# Designing a nanobody against a putative pterin-4-alpha-carbinolamine dehydratase

The target, a putative pterin-4-alpha-carbinolamine dehydratase from Planctomycetota: MTPEAPEELHVKNCISCSGEVPPLKGTDLDRLHIQIPKWSIEDEHHLSRKWSFKNFIEALDFVNQVAVIAEAEGHHPDISFSWGWVEIRIFTHKIDGLTESDFILAAKIQRVTEGDGECR

The starting nanobody, numbered sequentially along its chain: QVQLQESGGGSVQAGGSLRLSCVASGSIFSPNVMDWYRQAPGKQRELVAGINLLGDPKYGDFVKGRFTISRDNAKNTVYLQMDSLKPEDTAVYYCAAGRLGLDGSLVDYWGHGTQVTVSS

In silico complex, binder last:
Amino acid sequence: MTPEAPEELHVKNCISCSGEVPPLKGTDLDRLHIQIPKWSIEDEHHLSRKWSFKNFIEALDFVNQVAVIAEAEGHHPDISFSWGWVEIRIFTHKIDGLTESDFILAAKIQRVTEGDGECR
Amino acid sequence: QVQLQESGGGSVQAGGSLRLSCVASGSIFSPNVMDWYRQAPGKQRELVAGINLLGDPKYGDFVKGRFTISRDNAKNTVYLQMDSLKPEDTAVYYCAAGRLGLDGSLVDYWGHGTQVTVSS
């Protein structure tokens, strides 16, 4: 059975979580997770994903590209990195859990490594 | 600024093979995407193949398993192995690269092109 596909997350904008959006649970998480399957959902609380790179400079480059995206969205991840890897963790602090904005940010971040150039 | 240099073009009989190479220079960072496009006289430019930073390939419908794109990030080089060539594959083949800029936009760079000619 093919679920109805939601609007692509990477084209949406993040929404400030001032109590207008409740924490996502259960099947709502599963529905959004389809678009970002390489991310792990931990304890219905945060998203995480780790990337491997050939060296420190490539990891740093990815971190800087992520920083640009996060600033544009007004939504910021926890980033850890070292020689050859970057780990990113995303959740909405105000509600101590997951919102659609966390999934939107994840979808935009993953396009740094997984996006295509589109037809030109 | 990223500069792209194609090589490997030339003339070949139908059924033959060619391997195109494209080297990206001018930056210590790998382009987020690297693509091959082609344009025959009087036709629109069309995507042949693309490859993202993780090495995931994408092909135009006309390729039908005949071409293989690959990427060596250590050398900032993308390859296009073209097998079972047909006269309709005759075109100028262009290397293109996309790099995420500091303003969040994907900046496109184009090579000068290399001629591929397939004789009956």

All structures and changes in binding described here are computed predictions, not measurements.

## Variant 1

The modeled complex suggests that changing the binder's asparagine 32 to tryptophan and leucine 106 to serine loosens binding relative to the baseline, the best design so far. In the starting design, Asn32 in CDR1 hydrogen-bonds to target Gln65 and the backbone of target Val112, while Leu106 in CDR3 grazes target Gly117. Tryptophan may be too bulky to replace the asparagine, but the variant has no reliable pose to confirm this.

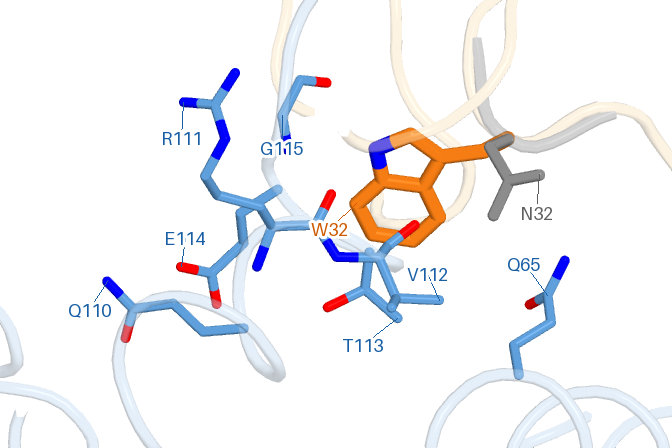
Asparagine 32 to tryptophan, overlaid on the baseline pose near target Gln65 and Val112, with the old side chain gray, the new one orange and the target blue. Each close-up shows one of several predicted models, with close polar atoms joined by dashes; the text goes by what most predictions agree on, which may be fewer bonds.

## Variant 2

With asparagine 52 changed to glycine and leucine 100 to isoleucine, the binder is predicted to underperform the baseline. Asn52 in CDR2 rests against target Thr113 and Glu114 and hydrogen-bonds to the latter's backbone. Leu100 in CDR3 lies against target Gln65. Glycine removes a side chain and isoleucine moves a branch toward the backbone, so either could disturb the fit. No dependable pose emerges.

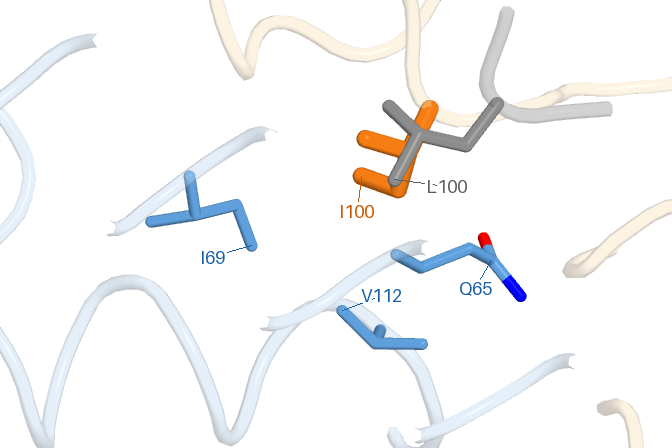
Leucine 100 to isoleucine, beside target Gln65, Ile69 and Val112.

## Variant 3

A variant changing asparagine 52 to glycine and leucine 106 to glutamine is modeled to bind less strongly than the baseline. Its placement is again uncertain. Both variants with Gly52 fare worse, hinting that target Thr113 and Glu114 need a side chain to lean on, though each includes a second replacement.

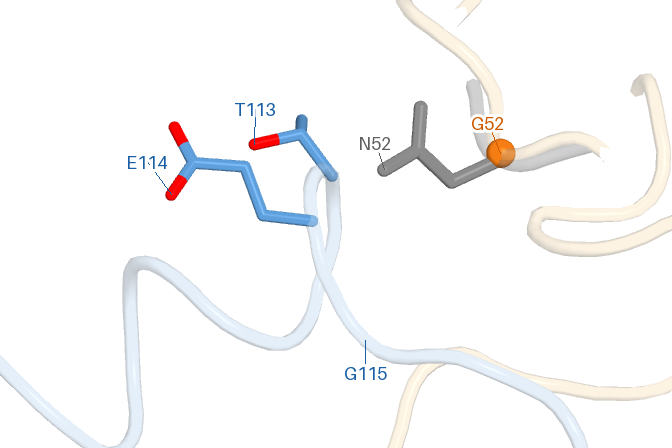
Asparagine 52 to glycine, overlaid on the baseline pose beside target Thr113, Glu114 and Gly115.

## Variant 4

Changing isoleucine 28 to valine and glycine 104 to glutamate is predicted to be detrimental to binding. Ile28 in CDR1 packs against target Ile57, and Gly104 in CDR3 just reaches target Val68. Valine shortens one hydrophobic contact, while glutamate could bring a charge to a nonpolar surface. Without a trustworthy pose, both explanations remain tentative.

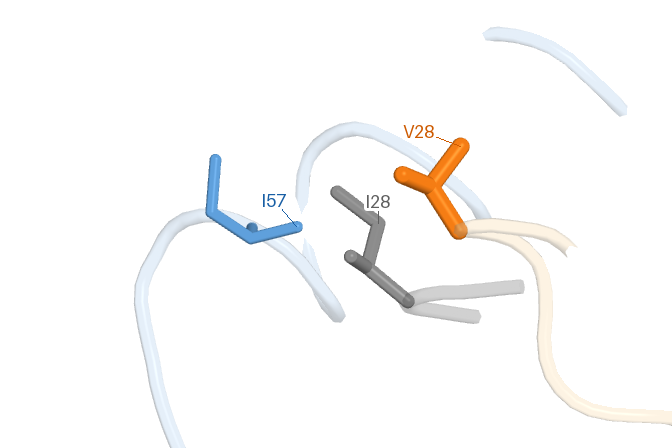
Isoleucine 28 to valine, overlaid on the baseline pose beside target Ile57.

## Variant 5

Changing serine 30 to alanine and arginine 99 to glycine is expected to leave the nanobody a much stronger binder. Ser30 in CDR1 gives up a hydrogen bond to target Glu58, and Arg99 in CDR3 a salt bridge to target Asp61. The backbone of Ala30 now bonds to Asp61, and Gly99 makes no lasting contact.

The binder's Phe29 gains packing against target Gln65 and Val68, and its Asn32 against target Val112, although its Val33 and Lys58 lose target Asp116. Smaller side chains may let CDR1 settle against the target helix, outweighing the lost salt bridges. This becomes the baseline.

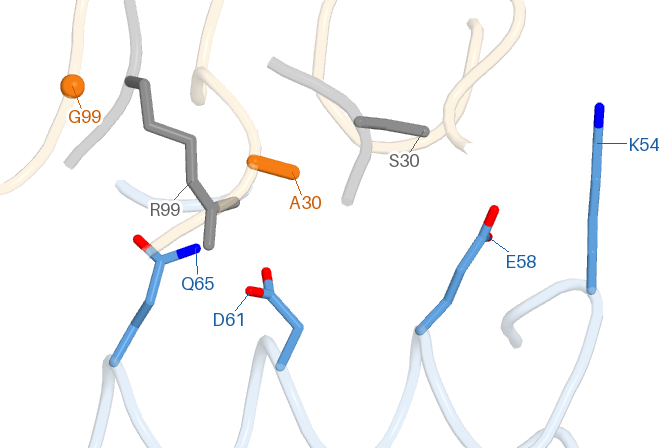
Serine 30 to alanine and arginine 99 to glycine, near target Glu58, Asp61 and Gln65.

## Variant 6

Predicted affinity after changing asparagine 52 to threonine and alanine 96 to glutamine is essentially unchanged. Thr52 keeps the packing against target Glu114 but loses the contacts with target Thr113. Ala96 in CDR3 brushes target Arg120, whereas Gln96 has no stable partner. The binder also loses Asn32's hydrogen bonds and Asp35's salt bridge to target Arg120, suggesting that these are dispensable here. The baseline stays.

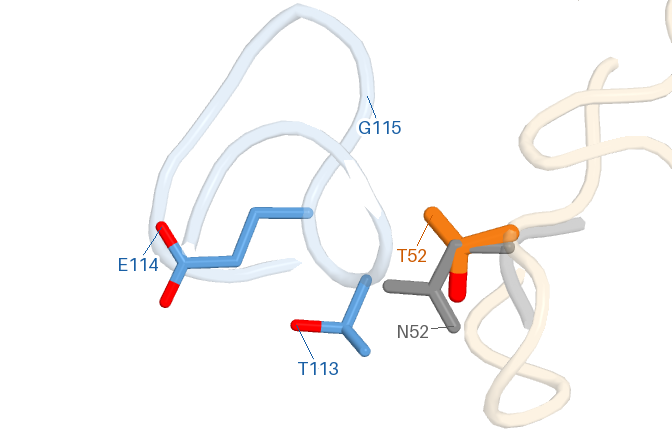
Asparagine 52 to threonine, beside target Thr113, Glu114 and Gly115.

## Variant 7

Modeling suggests that changing phenylalanine 29 to leucine, asparagine 52 to arginine and glycine 104 to alanine greatly loosens binding. The baseline's Phe29 covers target Asn64, Gln65 and Val68, a surface that leucine may fill less well. Arginine could crowd target Thr113 and Glu114, and alanine adds a methyl where Gly104 skims target Val68 and Ala72. With three replacements and no reliable pose, the cause is unresolved.

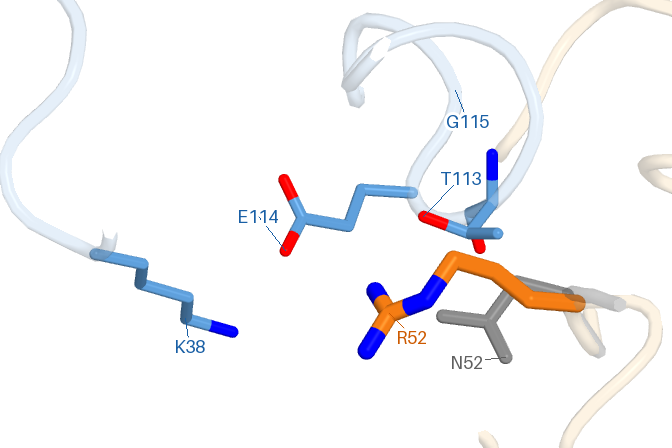
Asparagine 52 to arginine, overlaid on the baseline pose near target Lys38, Thr113 and Glu114.

## Variant 8

With phenylalanine 29 changed to histidine and aspartate 108 to tyrosine, the binder is predicted to fall far below the baseline. Histidine offers the target helix a smaller, more polar ring, and tyrosine cannot reproduce the salt bridge between Asp108 in CDR3 and target Arg120. Either could matter, and the model cannot place the binder with confidence.

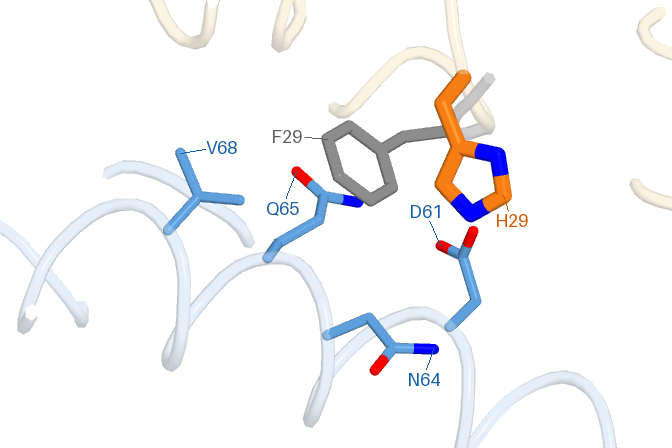
Phenylalanine 29 to histidine, overlaid on the baseline pose beside target Asp61, Asn64, Gln65 and Val68.

## Variant 9

The variant changing leucine 102 to isoleucine and glycine 104 to lysine is modeled to bind far less strongly than the baseline. Both original CDR3 residues lightly touch target Val68, and Gly104 also reaches target Ala72. A long, charged lysine may suit this nonpolar patch poorly, and isoleucine may alter the loop's shape. The pose is too uncertain to tell.

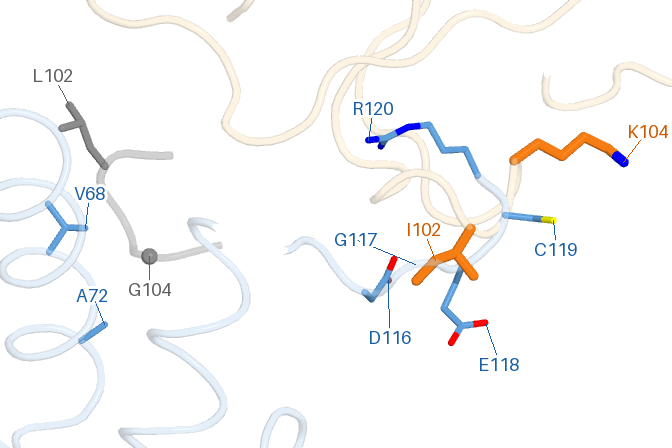
Leucine 102 to isoleucine and glycine 104 to lysine, overlaid on the baseline pose with target Val68, Ala72 and Asp116 through Arg120.

## Variant 10

Changing asparagine 32 to valine and glycine 101 to leucine is predicted to benefit binding. Val32 forgoes the hydrogen bonds to target Gln65 and Val112 but still packs against Val112. Leu101 in CDR3, like the glycine, only grazes target Val68. A compact hydrophobic residue may suit position 32 because it needs no desolvation of polar groups, although Leu101 could also help by restricting the loop. Both replacements enter the baseline.

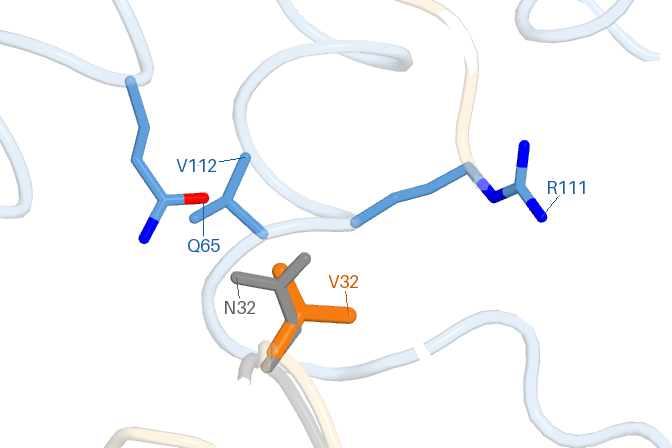
Asparagine 32 to valine, beside target Gln65, Arg111 and Val112.

## Variant 11

Changing leucine 102 to proline and glycine 104 to alanine is expected to leave the nanobody a much weaker binder. The original residues have only light contact with the patch around target Val68, and no credible pose emerges for the variant. Both replacements restrict the backbone, so this particular CDR3 may be unable to adopt a fitting shape.

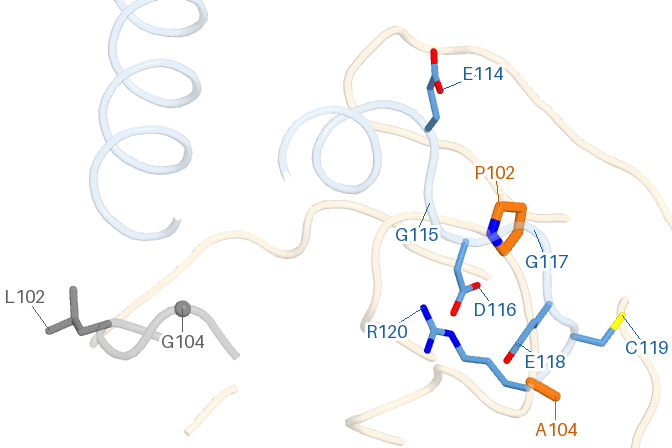
Leucine 102 to proline and glycine 104 to alanine, overlaid on the baseline pose with target Glu114 through Arg120.

## Variant 12

Predicted affinity after changing glycine 99 to valine, leucine 102 to proline and glycine 104 to alanine is higher. Ala104 now packs against target Val68, which Pro102 still brushes. The binder's framework Asn73 gains a hydrogen bond to target Glu58, while its Asp108 loses the salt bridge to target Arg120.

Only Val99 separates this from variant 11, so it accounts for the reversal in this setting. Since it has no consistent target contact, it probably acts by shaping the loop. All three replacements are carried forward.

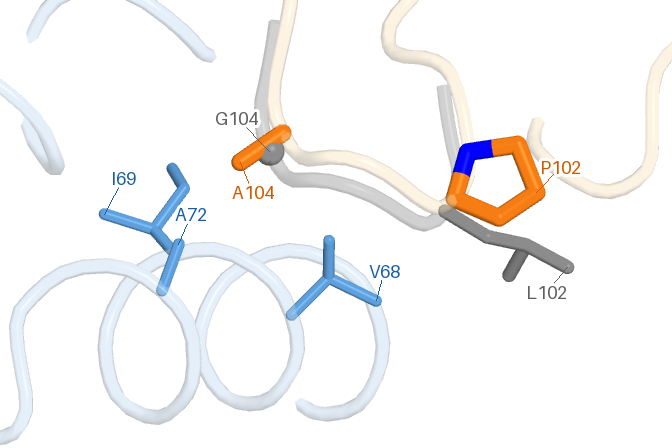
Leucine 102 to proline and glycine 104 to alanine, beside target Val68, Ile69 and Ala72.

## Variant 13

The modeled complex suggests that changing asparagine 52 to threonine and leucine 106 to phenylalanine tightens binding. Thr52 trades a hydrogen bond to the backbone of target Thr113 for packing against target Glu114. Leu106 scarcely reaches target Arg111, but Phe106 lies against it, and aromatic rings are good partners for arginine. The binder's Asp35 and Asp108 regain salt bridges to target Arg120, while its Asn73 loses the hydrogen bond to target Glu58.

Thr52 appeared in the neutral variant 6, making Phe106 the likelier contributor, though neither is tested alone. Both join the baseline.

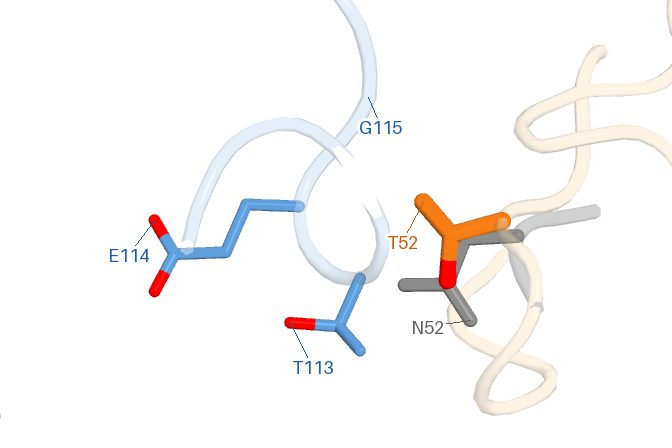
Asparagine 52 to threonine, beside target Thr113, Glu114 and Gly115.

## Variant 14

With leucine 54 changed to methionine and alanine 104 to glutamine, the binder is predicted to underperform the baseline badly. Met54 in CDR2 keeps leucine's contacts with target Trp51, Phe53 and Thr113. Gln104 leaves target Val68 to pack against target Lys108 and hydrogen-bond to target Arg111, and other CDR3 residues gain contacts too. However, the binder's Ala30 loses its backbone hydrogen bonds to target Asp61 and Gln65, and its Asn73 loses contact with target Glu58. The rearranged CDR3 may gain its contacts at CDR1's expense.

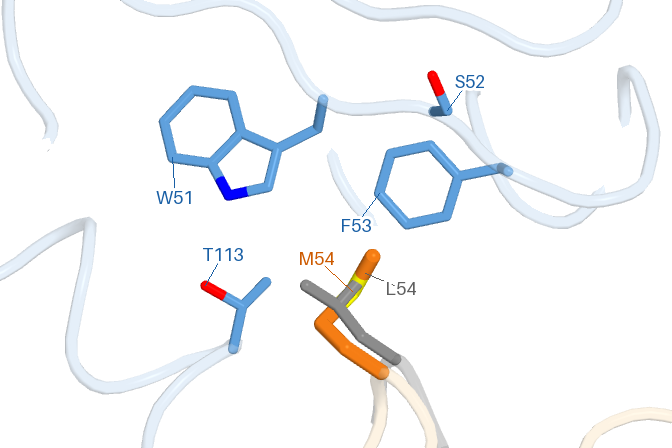
Leucine 54 to methionine, beside target Trp51, Phe53 and Thr113.

## Variant 15

The variant changing isoleucine 28 to tyrosine, leucine 53 to alanine and glycine 98 to serine is modeled to bind about as strongly as the baseline. Tyr28 loses a faint contact with target Asp61. Ala53 in CDR2 still skims target Val112 but no longer Gln65 or Thr113, and Ser98 in CDR3 grazes target Arg120 as glycine does. These positions seem peripheral.

The binder also loses Ala30's backbone bonds and Leu54's contact with target Trp51, so losing those bonds cannot by itself explain variant 14. The baseline stays.

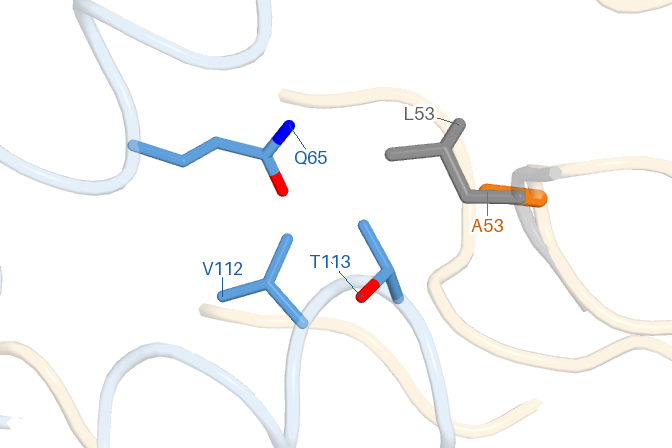
Leucine 53 to alanine, near target Gln65, Val112 and Thr113.

## Variant 16

Changing alanine 96 to serine and aspartate 108 to proline is predicted to be roughly neutral for binding. Ser96 loses a light contact with target Arg120, and Pro108 packs against that arginine without a salt bridge. The binder's framework Tyr37 and Trp110 release Arg120, while its Val33 and Asp35 pack against it and its Val32 reaches target Cys119. The target's tail seems able to switch partners. Neither replacement is kept.

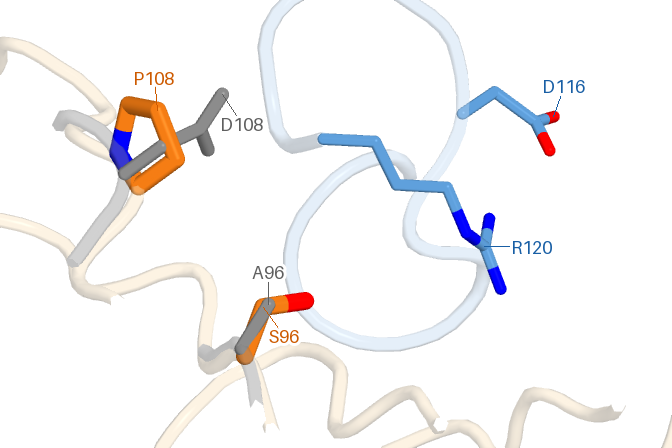
Alanine 96 to serine and aspartate 108 to proline, near target Asp116 and Arg120.

## Variant 17

Changing phenylalanine 29 to threonine and leucine 53 to valine is expected to leave the nanobody a far weaker binder. Thr29 touches target Asp61 and Gln65 but loses Asn64 and Val68. Val53 packs against target Thr113, the binder's Asn73 bonds to target Glu58, and its Leu54 loses target Trp51. Since position 53 tolerated alanine, the missing phenyl ring is the likelier cause.

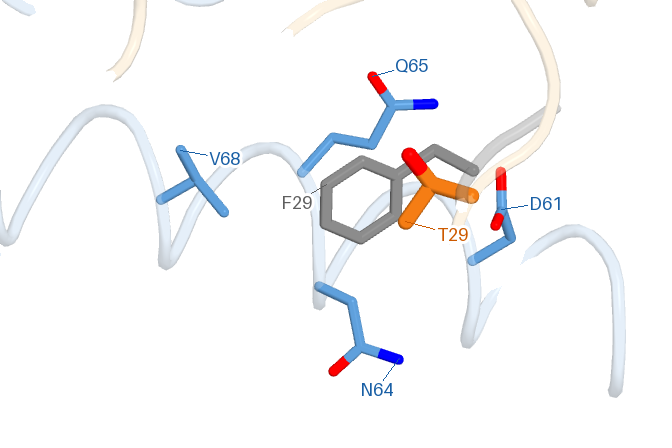
Phenylalanine 29 to threonine, beside target Asp61, Asn64, Gln65 and Val68.

## What this target wants from a binder

The best design is variant 13, which accumulates the replacements of variants 5, 10, 12 and 13. It has a confidently modeled interface and is predicted to bind far better than the starting nanobody.

Its sequence: QVQLQESGGGSVQAGGSLRLSCVASGSIFAPVVMDWYRQAPGKQRELVAGITLLGDPKYGDFVKGRFTISRDNAKNTVYLQMDSLKPEDTAVYYCAAGVLLPDASFVDYWGHGTQVTVSS

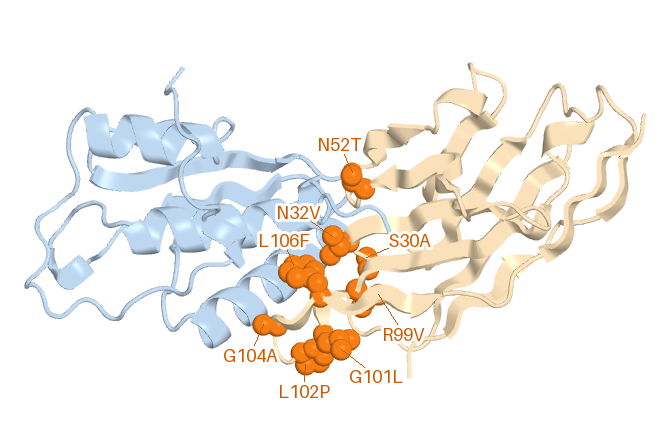
The whole final complex, with the target pale blue, the binder pale orange and the side chains that differ from the start as orange spheres.

The predictions favor covering the target helix around Gln65 and Val68 with nonpolar side chains. On the binder, this means phenylalanine at 29, leucine at 100 and a small alanine at 104, with the backbone of Ala30 bonding to target Asp61 and Gln65. Pro102 and Ala104 are favored only when accompanied by Val99.

Around this center, the favored design places compact Val32 against target Val112, Thr52 against target Glu114, hydrophobic Leu54 against target Trp51, Phe53 and Thr113, and aromatic Phe106 against target Arg111. The binder's Asp35, Tyr37, Asp108 and Trp110 hold target Arg120, though this arrangement appears flexible.

The predictions argue against replacing the binder's Phe29, and against tryptophan at 32, glycine or arginine at 52, and long polar or charged residues at 104. Each of these was tried alongside other replacements, so the warnings are inferences. Overall, close packing and a well-shaped CDR3 appear to matter more than any single salt bridge or hydrogen bond.